# Designing a minibinder against a bacterial STAS/SEC14 domain

The target is a bacterial STAS/SEC14 domain-containing protein, and the sequence here may be just one domain of it.

Target sequence: MSYTIAISENGQYIICRVIGSMTVEIGQEFAKEMDSISRANNIKRFLTDVREAPNISSIYQNYEYAYKDMIDLKLQRDIRSAILADTADATHNFLETVARNAGYDVRVFHDESAAIAWLNEEM

The starting binder has 82 residues: NKLKELAKKFYGFLKFIVFNPDYKKEEVIEYFKEGLEELKKIGVSEKDIKKIARKALKKVGKEAKTKREKDIVKESRKVVKQ

The target's site is mostly helical. It offers hydrophobic and aromatic side chains (I59, Y60, Y63, Y67, F94, V98), polar ones (Q61, T97 and the loop residue S58) and the charged E64 and K68. All structures and binding effects here are computed by a model, not measured.

Every substitution is in the binder. Each variant is built on the best design so far, the incumbent, and compared with it.

## The face formed by helix 1, helix 2 and the loop between them

Is predicted binding impaired by E34→G?

Result: No, it is preserved. E34, on helix 2, only grazes the target's I59, so there is probably little to lose, though the variant cannot be placed reliably. The starting design remains the incumbent.

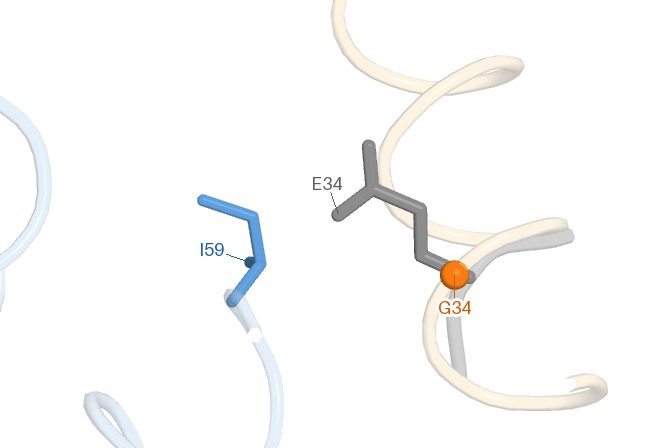
E34→G beside the target's I59, with the old side chain gray, the new one orange and target residues blue. The close-ups each come from a single predicted structure, whose polar contacts are dashed; only those that persist from model to model count as bonds in the text.

Is the variant with G12→F and E38→Y a predicted gain or a loss?

Result: Seemingly a loss, and both are set aside. On helix 1, the backbone of G12 hydrogen-bonds to the target's Y63. On helix 2, E38 hydrogen-bonds to the target's S58 and lies against its Y60 and Q61. Either new ring could crowd these contacts, but the pose is uncertain and the effects cannot be separated.

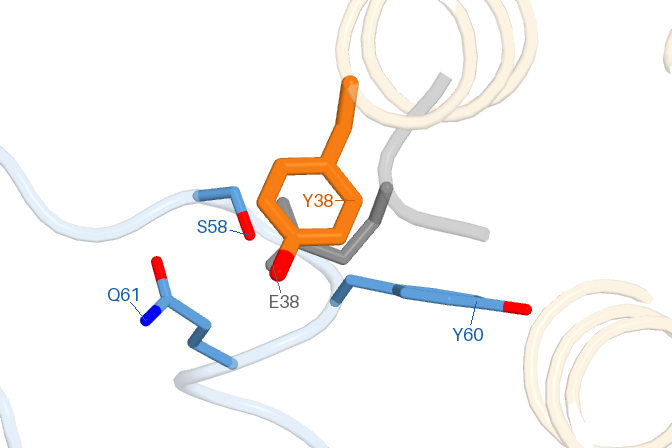
E38→Y with the target's S58, Y60 and Q61.

Is the Y23→F variant predicted to bind more strongly?

Result: No, it appears comparable, and the incumbent stands. Y23 rests on the target's F94 from a binder loop. The modelled pose is unreliable, but the tie suggests that the hydroxyl adds little.

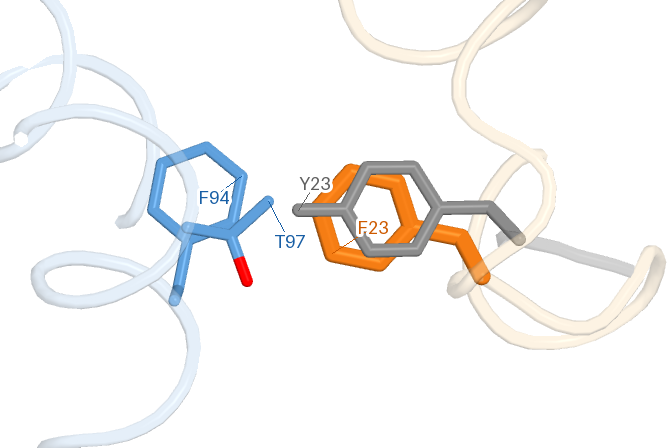
Y23→F near the target's F94 and T97.

Is F16→A a predicted improvement over the incumbent?

Result: No, it is on par and is not adopted. F16, on helix 1, touches the target's Y63, F94, V98 and N101, so removing its ring might seem costly. With no trustworthy structure for the variant, the contacts leave this tolerance unexplained.

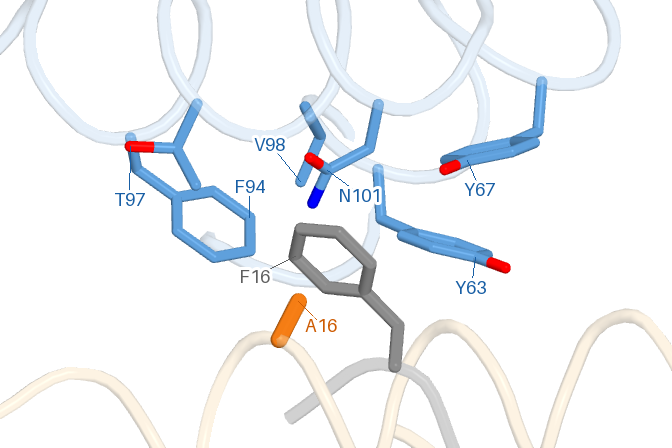
F16→A among the target's Y63, Y67, F94, T97, V98 and N101.

Will N20→D let the binder engage the target more strongly?

Result: No, about as strongly in the prediction, so N20 stays. This loop residue just brushes the target's T97. The new pose is uncertain, but a charge on the periphery plausibly matters little.

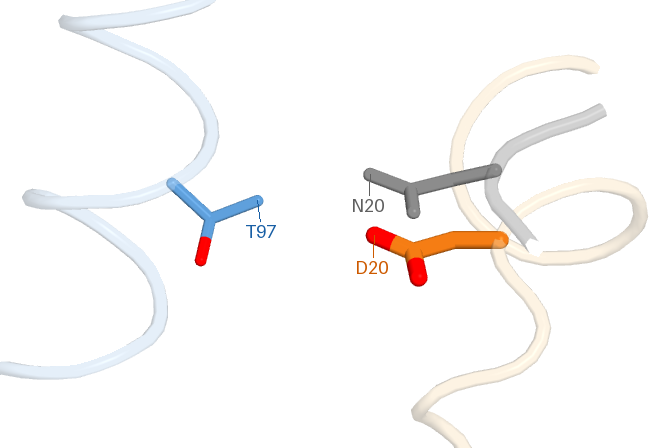
N20→D beside the target's T97.

Does F13→W impair predicted binding?

Result: Yes, it is impaired, and F13 stays. From helix 1, F13 nestles against the target's I59, Y60 and Y63. Tryptophan's double ring may be too broad for that space, although there is no dependable pose to confirm it.

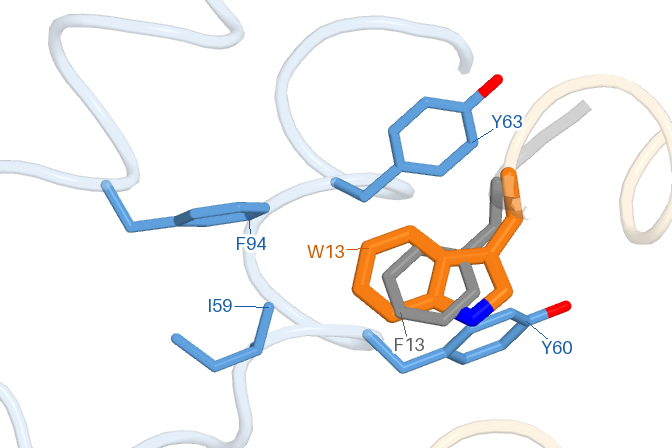
F13→W with the target's I59, Y60, Y63 and F94.

Would you call E38→V a gain or a loss for predicted binding?

Result: Seemingly a loss, so E38 remains. Valine's side chain cannot make the hydrogen bond to the target's S58 and has less reach toward its Y60 and Q61. That is a likely cause, though the model cannot position the variant with confidence.

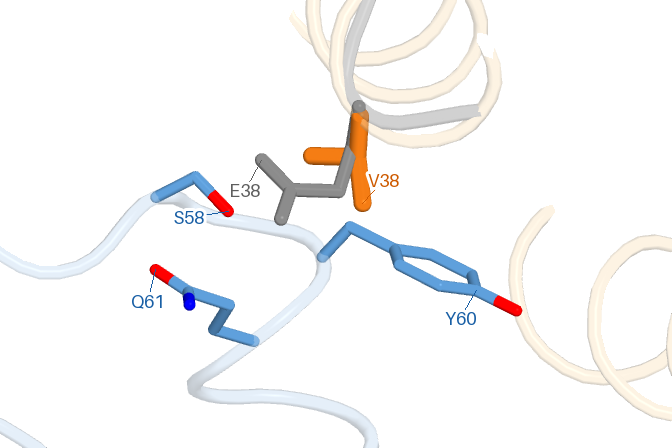
E38→V, laid onto the earlier design's pose, with the target's S58, Y60 and Q61.

## Around the target's I59, Y63 and F94

Is the Y31→F variant predicted to bind more strongly?

Result: Yes, it appears to, and it becomes the incumbent. Before and after, this helix 2 ring sits against the target's I59 and F94. Since the partners are unchanged, the gain may come from removing a hydroxyl from greasy surroundings, where it would shed water without compensation.

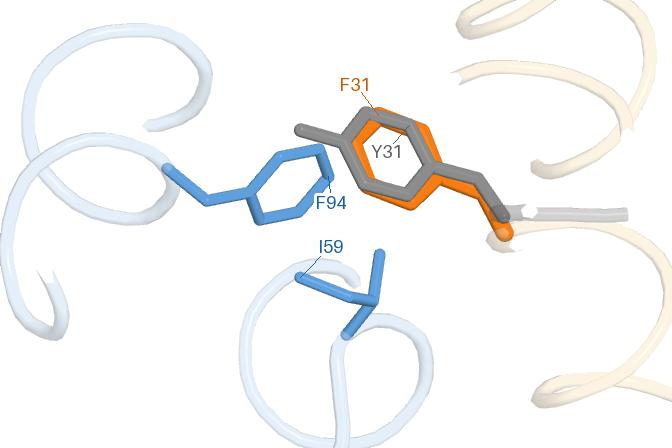
Y31→F against the target's I59 and F94.

Do G12→V and F16→A together improve on the incumbent?

Result: No, they are a predicted step backward and are dropped. The incumbent's G12 hydrogen-bonds to the target's Y63, while F16 spans the target's Y63, F94, T97, V98 and N101. The variant's placement is unresolved. Because F16→A alone is tolerated in the starting design, suspicion falls on valine crowding the backbone's close approach.

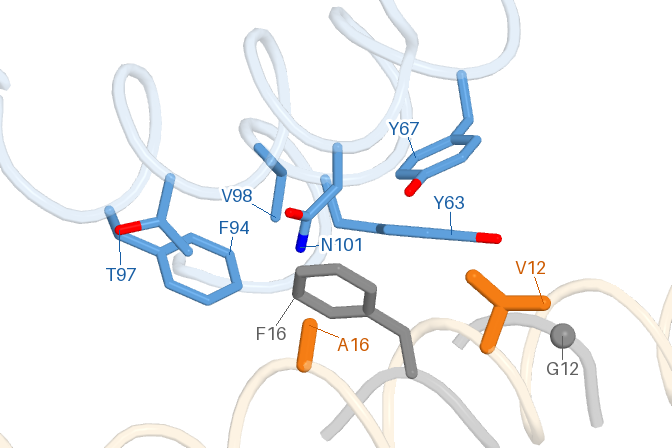
F16→A and G12→V with the target's Y63, Y67, F94, T97, V98 and N101.

Will K9→L let the binder engage the target more strongly?

Result: Yes, far more strongly by prediction, and this is the new incumbent. K9, on helix 1, forms a salt bridge with the target's E64 in the starting design, but in the design it is now replaced in, it simply presses against the target's K68, one positive charge beside another. Leucine contacts the target's Y63, E64 and K68. It probably both relieves repulsion and supplies a compact nonpolar surface for packing.

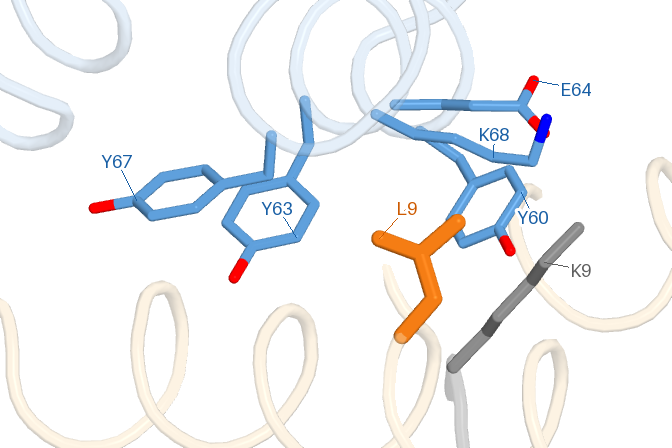
K9→L amid the target's Y60, Y63, E64, Y67 and K68.

Is predicted binding impaired by combining F16→A with Y23→F?

Result: Not at all; it is enhanced, and both are carried forward. A16 still touches the target's Y63 and F94 but gives up its T97, V98 and N101, while F23 stays on the target's F94. The binder also loses L9's contact with the target's E64 and G12's hydrogen bond to its Y63.

These losses do not explain a gain. Each substitution is neutral alone in the starting design, so the benefit may depend on their pairing or on the newer background.

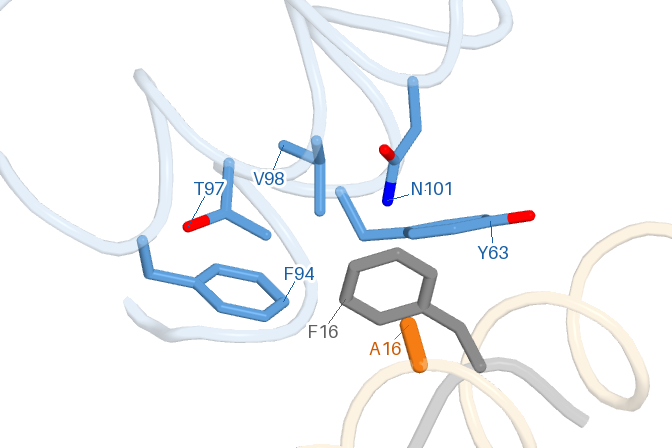
F16→A with the target's Y63, F94, T97, V98 and N101.

Is F31→K a gain or a loss for predicted binding?

Result: Seemingly a large loss, so F31 stays. Lysine still reaches the target's I59, and the binder's F10 gains contact with the target's Y60. Yet if a hydroxyl is unwelcome at position 31, a full charge in place of the ring is probably much costlier.

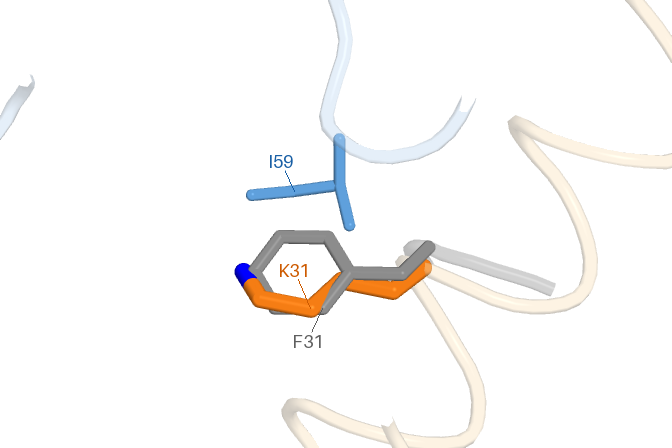
F31→K beside the target's I59.

Is the variant with L9→F, F10→Y, F23→E and F31→Y predicted to bind more strongly?

Result: No, it appears to bind far more weakly and is discarded. Where L9 touches the target's Y63, F9 spreads across its Y60, Y63, E64, Y67 and K68. Y10 leans more firmly on the target's Y60, Y31 keeps the target's I59, and the binder's F13 gains a backbone hydrogen bond to the target's Y63.

However, E23 and A16 both lose the target's F94. Uncovering that ring and restoring the hydroxyl at position 31 are plausible costs, but no single substitution can be blamed.

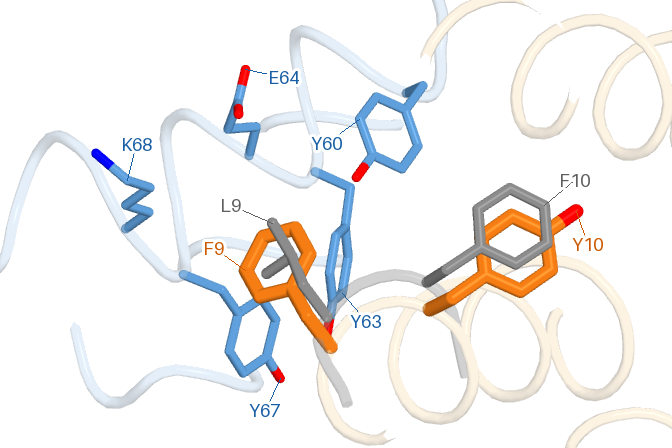
L9→F and F10→Y with the target's Y60, Y63, E64, Y67 and K68.

Is F13→Y a predicted improvement over the incumbent?

Result: No, it is on par, and F13 is retained. Tyrosine keeps the packing on the target's I59, Y60 and Y63 and adds a backbone hydrogen bond with that Y63. A single ring seems to suit this spot, and the extra bond brings no evident benefit.

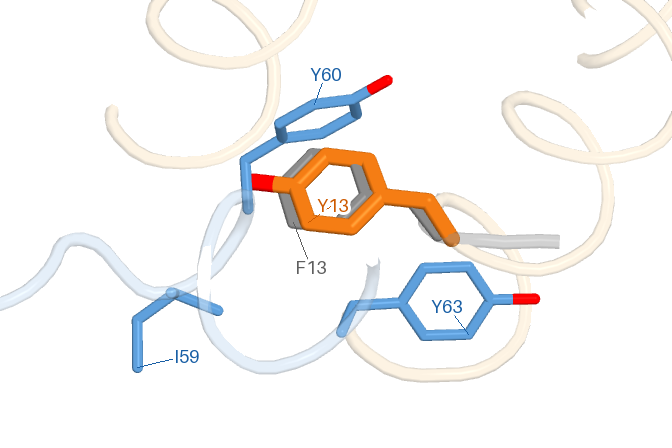
F13→Y against the target's I59, Y60 and Y63.

## The target's E64, K68 and their neighbors

Will K2→F, L6→K, E34→G and V73→I together let the binder engage the target more strongly?

Result: Yes, more strongly in the model, and the whole set enters the incumbent. On helix 1, L6 has no lasting contact, whereas K6 forms a salt bridge with the target's E64. The binder's E5 now pairs with the target's K68, although L9 slips off the target's Y63.

G34 loses glancing contacts with the target's S58 and I59. Position 2 on helix 1 and position 73 on helix 4 make no persistent contact before or after. Matching the charges is an attractive explanation, but L6→K is not tested alone.

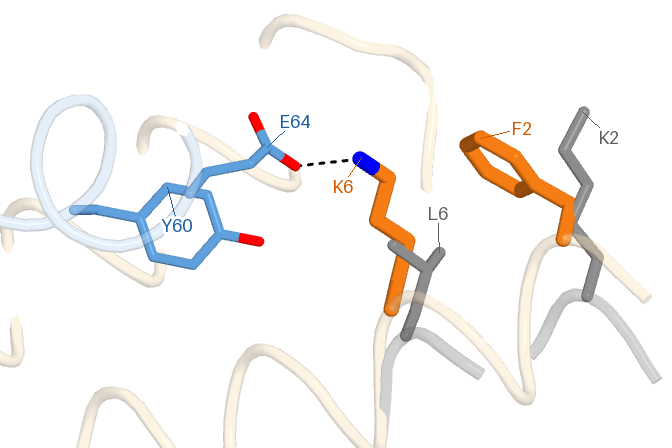
L6→K and K2→F with the target's Y60 and E64.

Is predicted binding impaired by E5→L with G12→A?

Result: Yes, severely, and neither is kept. Leucine cannot reproduce E5's salt bridge with the target's K68, and alanine adds a methyl group where G12 skims the target's Y63. No reliable pose emerges, so either or both could be responsible.

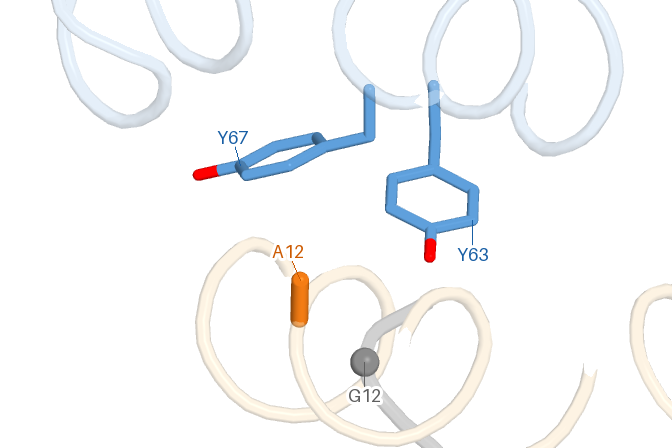
G12→A near the target's Y63 and Y67.

How about E5→M: a predicted gain or a loss?

Result: Seemingly neither; it is a wash, and E5 stays. Methionine keeps the packing on the target's K68 without the salt bridge, so that charge pair looks dispensable. This points toward G12→A in the previous variant, although branched leucine may fit differently from flexible methionine.

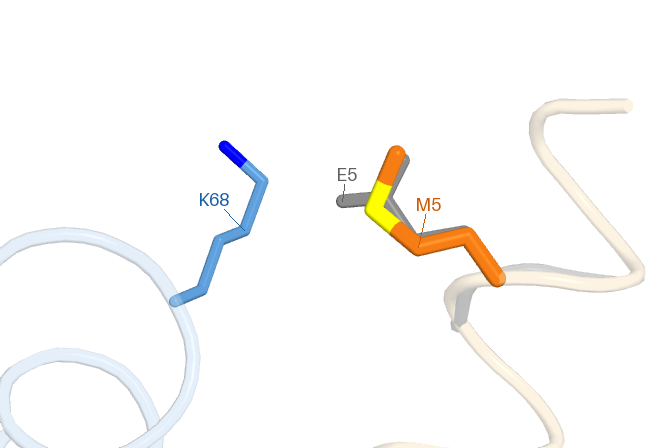
E5→M beside the target's K68.

Is the L9→Y variant predicted to bind more strongly?

Result: No, it appears to bind more weakly, and L9 remains. Leucine here lies against the target's E64, Y67 and K68. Tyrosine trades that E64 for the target's Y63, and the binder's E5 loses both its packing and its salt bridge with the target's K68. The larger ring may disturb how this end of helix 1 sits.

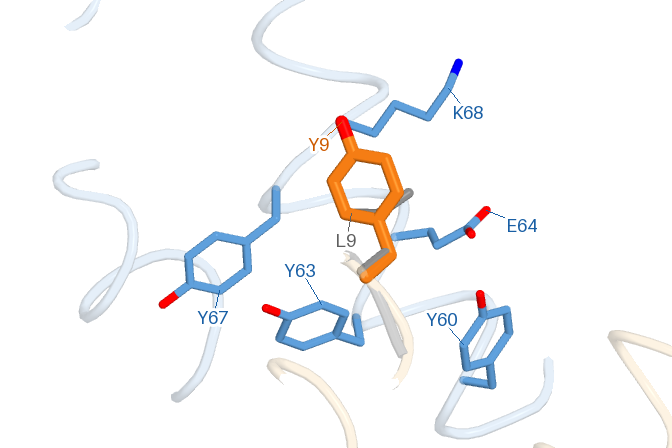
L9→Y amid the target's Y60, Y63, E64, Y67 and K68.

Is L39→P a predicted improvement over the incumbent?

Result: No, it is a large step backward and is rejected. L39 only grazes the target's Y60, and proline has no stable contact. The binder's F31 shifts from the target's I59 to its Y60, F23 picks up that I59, and E5 parts from the target's K68. Proline lacks the backbone NH that a helix needs, so it probably distorts helix 2 and displaces the wider interface.

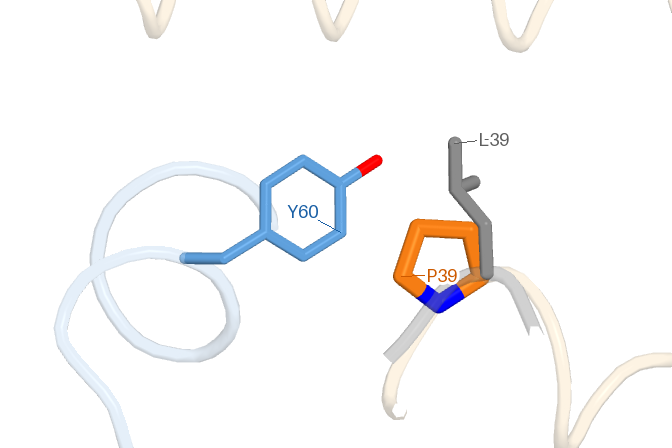
L39→P near the target's Y60.

## What the target wants from a binder

The best design overall carries K2→F, L6→K, K9→L, F16→A, Y23→F, Y31→F, E34→G and V73→I. It is predicted to bind far better than the start, with a confidently modelled interface.

Final sequence: NFLKEKAKLFYGFLKAIVFNPDFKKEEVIEFFKGGLEELKKIGVSEKDIKKIARKALKKVGKEAKTKREKDIIKESRKVVKQ

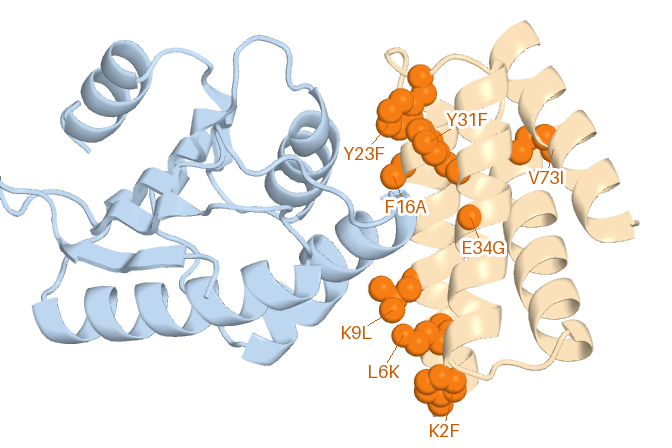
The whole final complex, with the target pale blue, the binder pale orange and side chains that differ from the start as orange spheres.

The predictions favor a hydrophobic center. The binder's F13 meets the target's I59, Y60 and Y63, and either phenylalanine or tyrosine serves there. Position 31 prefers phenylalanine against the target's I59. The binder's A16, I17 and F23 cover the target's F94, and position 16 does not need a large side chain.

Toward the edges, the predictions favor leucine at position 9, beside the target's E64, Y67 and K68, and glutamate at 38, hydrogen-bonded to the target's S58. Lysine at 6 complements the target's E64, though its own contribution is unproven. Position 5 accepts glutamate or methionine against the target's K68.

The predictions disfavor lysine or tyrosine at 9 and 31, tryptophan at 13, valine at 38 and proline at 39 in helix 2. Glycine is the safest choice at 12, since every variant with a larger residue there fares worse, albeit always alongside another substitution.